# Mutating a minibinder against a *Naegleria* translocase subunit

The target is a mitochondrial import inner membrane translocase subunit from *Naegleria*.

Target sequence: MSQQEQMIQRQKAVEKNLEMTFRFDMIDVCFEKCMKGYFKAVELSGSDKECLLNCAKNYTQSFDIATEILTQRYKKELTGSAAK

Starting binder sequence: MSKEELKKELKEKYKEFSKDLPKEAAELLEKILEILIDYIESKDVEEQSFDEVIKELKKVYEKYVSDDDEDKKKLLNAIYKLGFLYLIFIEIEQ

Co-folded model of the target and the binder:
Amino acid sequence: MSQQEQMIQRQKAVEKNLEMTFRFDMIDVCFEKCMKGYFKAVELSGSDKECLLNCAKNYTQSFDIATEILTQRYKKELTGSAAK
Amino acid sequence: MSKEELKKELKEKYKEFSKDLPKEAAELLEKILEILIDYIESKDVEEQSFDEVIKELKKVYEKYVSDDDEDKKKLLNAIYKLGFLYLIFIEIEQ
């Protein structure tokens, strides 16, 4: 496997790990934020639904920003290494 | 996220949650997984409402009879986390 192919595979592995961590963290974070009292009651209200969806939306937007920053930083390191 | 990736994640989380559940609770969680997979494979996915999905999941939870509050909390937590993973797919990632 060429050096460039190894770097591409490492980038894909980083992106996959971020996606897996993202989904697991988002579920836990949003349930702790929105569902504190409602796990005891079992019932989800309309406000609980909106809280969960807004939490997921905000978390997804934050994750997309962080992922873009990390991806550009990683690409910069790969390009710098290849140029040397 | 694709429908196939969602089914894979649901199955993996089901296996993870089932390790900590009594046999009867794990069997109910398996029914939840089957319900969610059927929803994903249905052509009517976009016609489902959040409230209808939650109501069906609650019906399965209500079948669980136990004196152990921790086991009931574990099952409810697992059920709603699987349901939420599905609902994120239809509300946000579609």
């Amino acid at each position: 496997m060429s050096q460039q192919e190894q770097m591409i595979q490492r980038q894909k592995a980083v992106e996959k790990n971020l996606e897996m961590t993202f989904r697991f963290d988002m579920i836990d974070v949003c349930f702790e934020k929105c569902m504190k009292g409602y796990f005891k009651a079992v019932e989800l209200s309309g406000s609980d639904k909106e809280c969960l969806l807004n939490c997921a939306k905000n978390y997804t937007q934050s994750f997309d920003i962080a992922t873009e920053i990390l991806t550009q930083r990683y690409k910069k390191e790969l390009t710098g290494s290849a140029a040397k | 996220m694709s429908k196939e990736e969602l089914k894979k994640e649901l199955k993996e989380k089901y296996k993870e949650f089932s390790k900590d559940l009594p046999k009867e609770a794990a069997e109910l969680l398996e029914k939840i997984l089957e319900i969610l997979i059927d929803y994903i494979e249905s052509k009517d996915v976009e016609e489902q409402s959040f409230d209808e999905v939650i109501k069906e999941l609650k019906k399965v939870y209500e079948k669980y009879v136990s004196d152990d509050d921790e086991d009931k909390k574990k099952l409810l937590n697992a059920i709603y986390k699987l349901g939420f993973l599905y609902l994120i797919f239809i509300e946000i990632e579609q």

All structures and binding outcomes here are computational predictions, not measurements.

## Trial 1: Y80F

Binder Y80, in helix 4, packed against target F31, F39 and V42 and hydrogen-bonded to the V42 backbone. With Y80F, predicted affinity was about the same, and the starting design remained the incumbent, the best so far. Phenylalanine, which lacks the hydroxyl, lost that bond and lay against target I27, F31, M35 and L52. The new packing may have offset the loss.

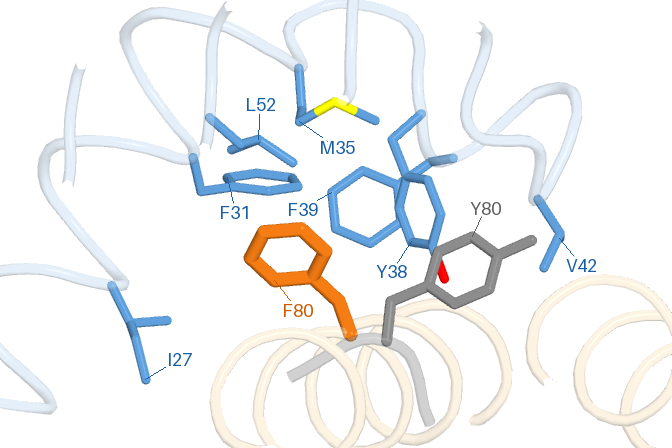
Y80F near target F31, M35, F39 and V42, with the old side chain gray, the new one orange and target residues blue. These views use one predicted model apiece and draw its polar contacts as dashes; the text goes by what most predictions agree on, which may be fewer bonds.

## Trial 2: F84P

Binder F84, in helix 4, rested on target I27, C30, F31 and L52. F84P was expected to reduce affinity and was dropped. The variant could not be placed reliably on the target. Proline both removes a large hydrophobic ring and disrupts helical hydrogen bonding, and either could be responsible.

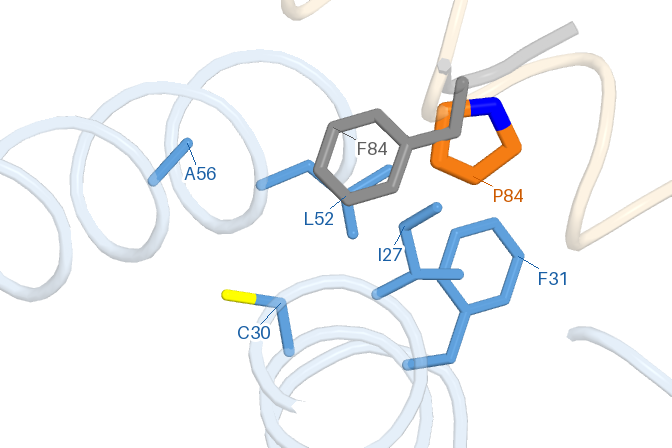
F84P, overlaid on the earlier design's pose, with target I27, C30, F31, L52 and A56.

## Trial 3: K13I

In helix 1, binder K13 lay against target F24. K13I left predicted affinity essentially unchanged and was not kept. Isoleucine still touched F24, while small contacts shifted elsewhere and binder Y80 lost its hydrogen bond to target V42. Simply making this side chain hydrophobic was apparently not enough.

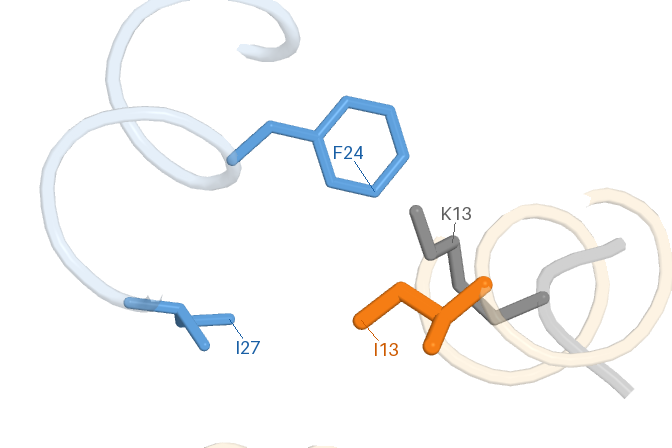
K13I beside target F24 and I27.

## Trial 4: E93I

Binder E93, at the end of helix 4, only grazed target R23. E93I made little difference to predicted affinity, so the incumbent stayed. Isoleucine found no lasting partner on the target, and the glutamate had probably contributed little in this design.

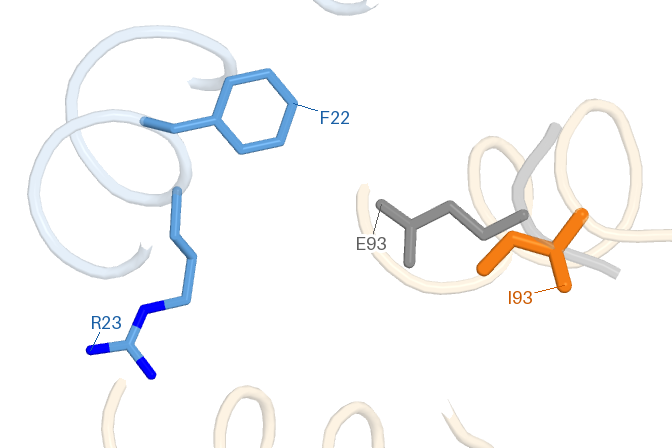
E93I near target F22 and R23.

## Trial 5: Y80E

Y80E replaced the binder's helix 4 tyrosine, whose ring lay among target F31, F39 and V42. Predicted affinity was lower, and the mutation was discarded. No dependable binding pose emerged. Since phenylalanine had been tolerated, the likely trouble was exchanging a ring for a charge in greasy surroundings, more than losing the hydroxyl.

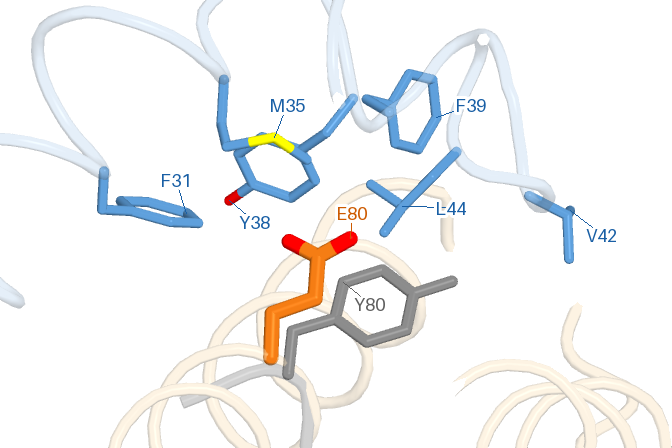
Y80E among target F31, M35, Y38, F39, V42 and L44.

## Trial 6: N77A

Binder N77, in helix 4, made only glancing contact with target F39. N77A was expected to enhance affinity, and the variant became the incumbent. Alanine nestled against target F31 and Y38. Binder K72 now reached target F39, K73 made a backbone hydrogen bond with Y38, and Y80 met M35, although I88 left M26. A small, helix-friendly side chain probably let helix 4 settle closer to the target's aromatic residues.

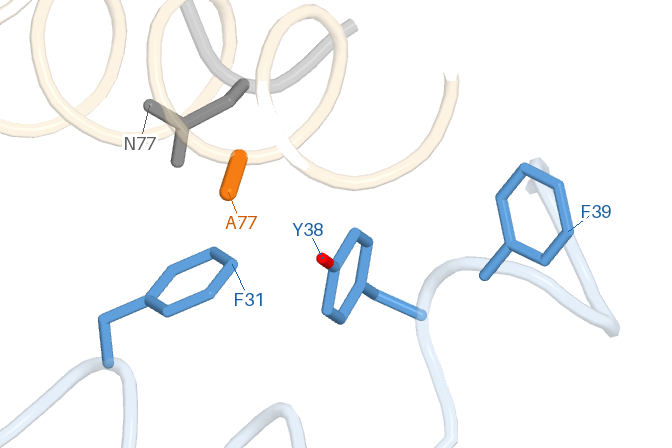
N77A facing target F31, Y38 and F39.

## Trial 7: K81E

Binder K81, in helix 4, formed a salt bridge with target D28 and leaned on F31. Reversing its charge with K81E gave much lower predicted affinity, and lysine was retained. The model found no convincing pose. Glutamate would face another carboxylate at D28, plausibly turning attraction into repulsion.

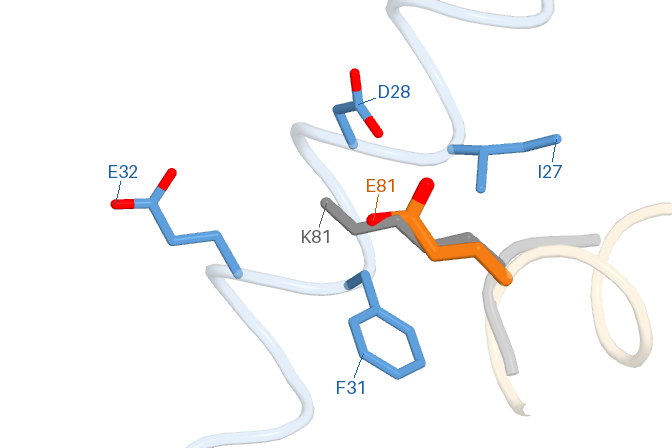
K81E near target I27, D28, F31 and E32.

## Trial 8: E9I

In helix 1, binder E9 touched target M20 and F24. E9I was expected neither to help nor to hurt, and it was set aside. Isoleucine kept the same partners. Elsewhere, binder E12 gained contact with target F24 and binder K72 lost contact with F39. Glutamate's methylene groups may already have supplied the packing this spot allows.

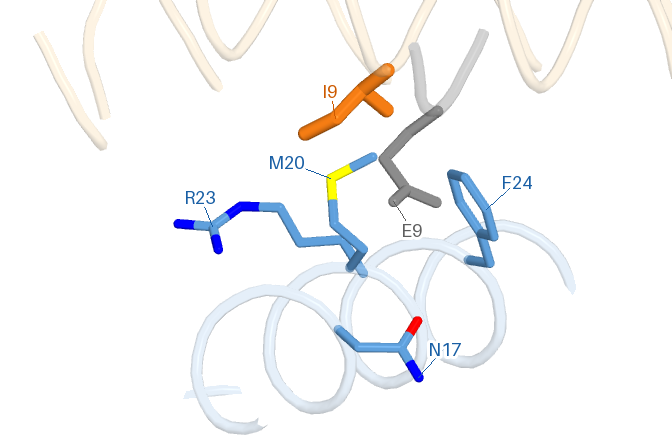
E9I alongside target N17, M20, R23 and F24.

## Trial 9: I88D/E91L

Late in helix 4, binder I88 contacted target A56 and binder E91 contacted L53. Together, I88D/E91L were expected to reduce affinity sharply, and neither was adopted. The bound arrangement became uncertain. Aspartate would put a charge against a nonpolar surface and is a poor helix former, but without single mutants the loss cannot be assigned to either change.

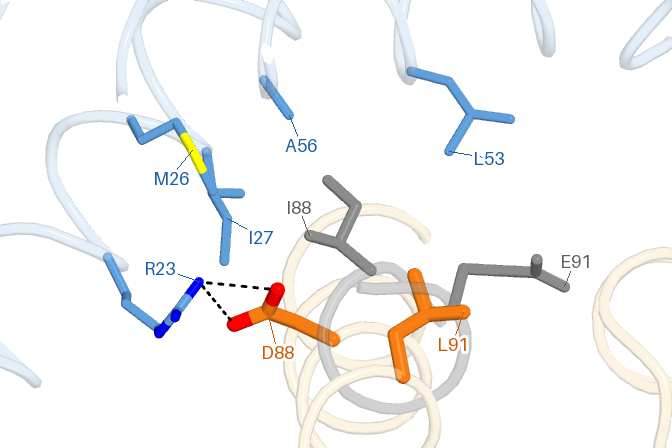
I88D/E91L with target R23, M26, I27, L53 and A56.

## Trial 10: L6Y

Binder L6, early in helix 1, had no persistent contact with the target. Predicted affinity hardly moved with L6Y, and the incumbent stood. Tyrosine did not engage the target either, which probably explains the indifference. New contacts appeared elsewhere, including binder F84 with target A56, without an overall gain.

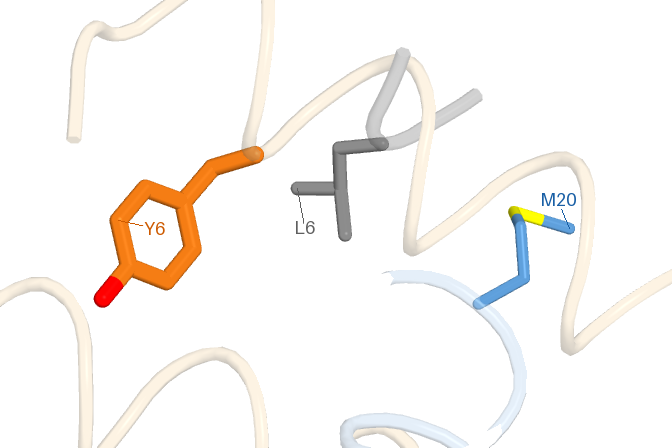
L6Y near target M20.

## Trial 11: K73V

Binder K73, in helix 4, made a backbone hydrogen bond with target Y38 and lay along F39. K73V was expected to hurt considerably and was rejected. No trustworthy pose was obtained. Valine is short, branches close to the backbone and favors helices less than lysine, so it may have lost the reach to F39 or disturbed the local geometry.

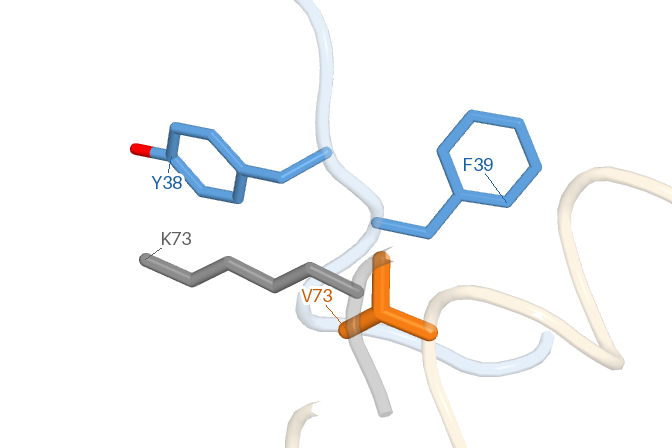
K73V beside target Y38 and F39.

## Trial 12: K72I/L76I

One turn apart on helix 4, binder K72 touched target F39 and binder L76 touched Y38 and F39. Predicted affinity was far lower with K72I/L76I, so both original residues stayed. The model could not settle on a complex. Both replacements are hydrophobic but beta-branched, suggesting a problem of shape or helix stability, though their separate effects are unknown.

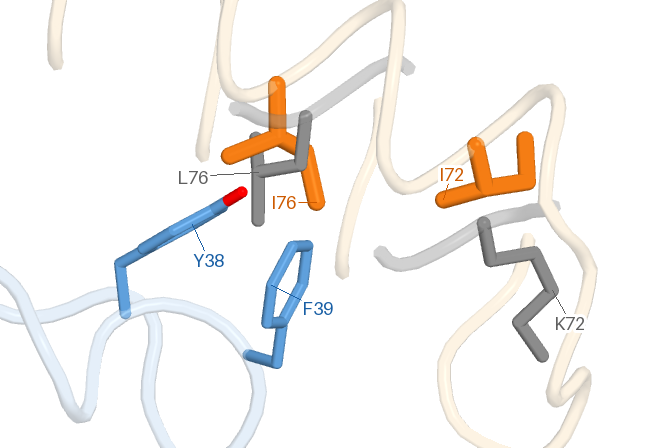
K72I/L76I next to target Y38 and F39.

## Trial 13: D69E/Y80F

In the incumbent's helix 4, D69 just brushed target F39, while Y80 sat against target F31, M35 and Y38. D69E/Y80F was expected to enhance affinity greatly, and both mutations joined N77A in the new incumbent.

The longer E69 packed onto F39. F80 kept the tyrosine's partners and added target loop residues V42, E43 and L44. Binder E12 also reached target F24, F84 reached A56, and I88 moved from A56 to M26. Greater reach at 69 and a snugger ring at 80 could both have contributed. Y80F alone had been neutral, but that was before N77A, so neither mutation can take sole credit.

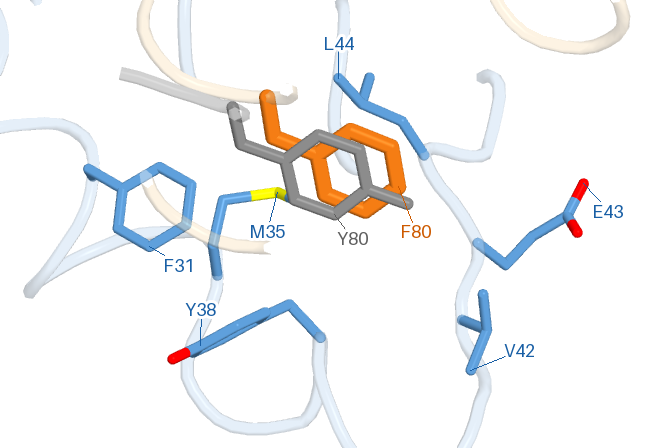
Y80F among target F31, M35, Y38, V42, E43 and L44.

## Trial 14: L76K

Binder L76, in helix 4, was now cradled by target Y38, F39 and V42. With L76K, predicted affinity fell steeply, and the incumbent was unchanged. The variant had no well-defined pose. Lysine's charged tip probably fits poorly in this largely nonpolar niche.

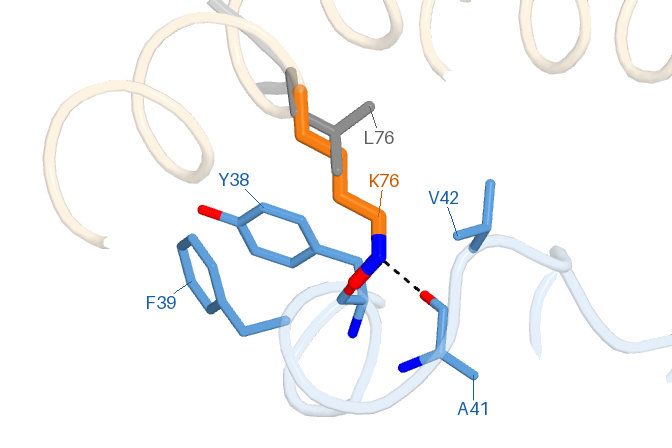
L76K with target Y38, F39, A41 and V42.

## Trial 15: K13L

Binder K13, in helix 1, still rested on target F24. Predicted affinity was higher with K13L, which was carried into the incumbent. Leucine touched the same F24, so the contacts alone do not explain the gain. It may fit the ring or support the helix better than the isoleucine tried earlier, although that comparison spans different backgrounds.

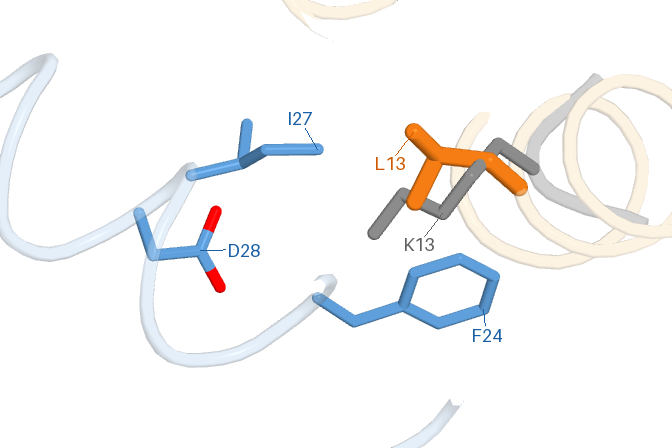
K13L near target F24, I27 and D28.

## Trial 16: L76K

L76K was tried again, now alongside L13, replacing the helix 4 leucine that contacted target Y38, F39 and V42. It was again expected to hurt badly and was not retained. This time a pose was available. Lysine touched Y38 and F39 and hydrogen-bonded to the Y38 backbone, but no longer met V42. Binder K58 lost its hydrogen bond to V42, Y61 lost its packing there, and E69 left F39. The new bond apparently could not repay a looser hold on the target loop.

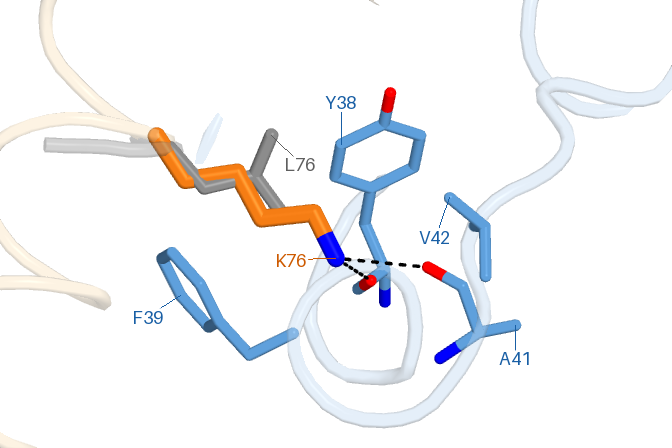
L76K beside target Y38, F39, A41 and V42.

## Trial 17: L13I/F80Q

Binder L13, in helix 1, touched target F24, and F80, in helix 4, touched target F31, M35, Y38 and V42 through L44. L13I/F80Q gave much lower predicted affinity, leaving the incumbent in place. I13 stayed on F24, though binder E9 and E12 lost that contact. Q80 hydrogen-bonded to the backbone of target A41 but kept only F31 of the ring's partners. The lost aromatic packing is a plausible cause, consistent with Y80E, but the two mutations were not separated.

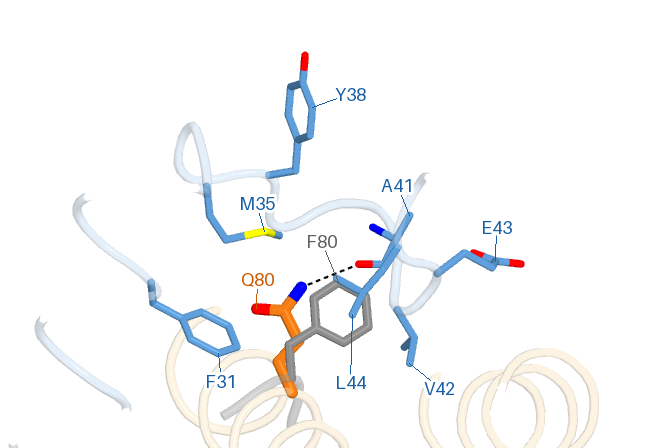
F80Q among target F31, M35, Y38, A41, V42, E43 and L44.

## The final design

The best design was the incumbent from trial 15, carrying K13L/D69E/N77A/Y80F. Its interface was modelled with confidence, and its predicted affinity was far higher than that of the start.

Final binder sequence: MSKEELKKELKELYKEFSKDLPKEAAELLEKILEILIDYIESKDVEEQSFDEVIKELKKVYEKYVSDDEEDKKKLLAAIFKLGFLYLIFIEIEQ

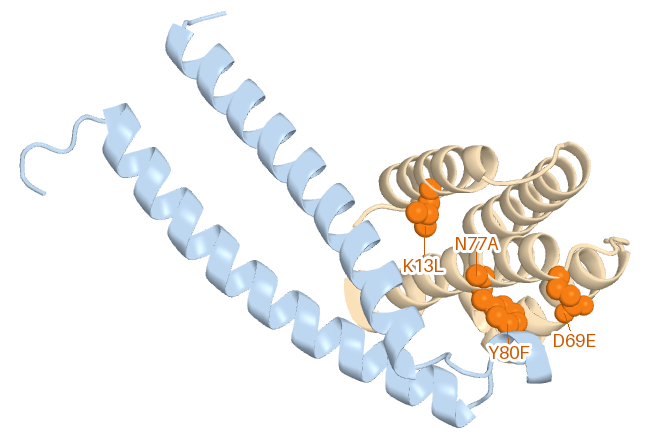
The final complex, with the target pale blue, the binder pale orange and side chains that differ from the start as orange spheres.

## What the predictions favor

Binder helix 4 carries most of the interface. The predictions favor leucine at 76 against target Y38, F39 and V42, a small alanine at 77 against F31 and Y38, and an aromatic ring at 80 between F31 and the V42–L44 loop. Phenylalanine at 80 was favored together with glutamate at 69. They also support keeping F84 on target I27, C30 and L52, K81 opposite target D28, and the long K73 side chain along target F39. Binder K72, I88 and E91 are best left alone, although each was changed only as part of a pair.

In helix 1, leucine at 13 is favored against target F24, while the substitutions at binder positions 6, 9 and 93 made little difference. Helix 3 contacts target V42–L44 through F50, I54, K58 and Y61, but was never mutated.

The predictions argue against charge at binder positions 76 and 80, a negative residue at 81, proline at 84, and beta-branched replacements near the start of helix 4. On this target, a new hydrogen bond is not expected to make up for lost hydrophobic packing.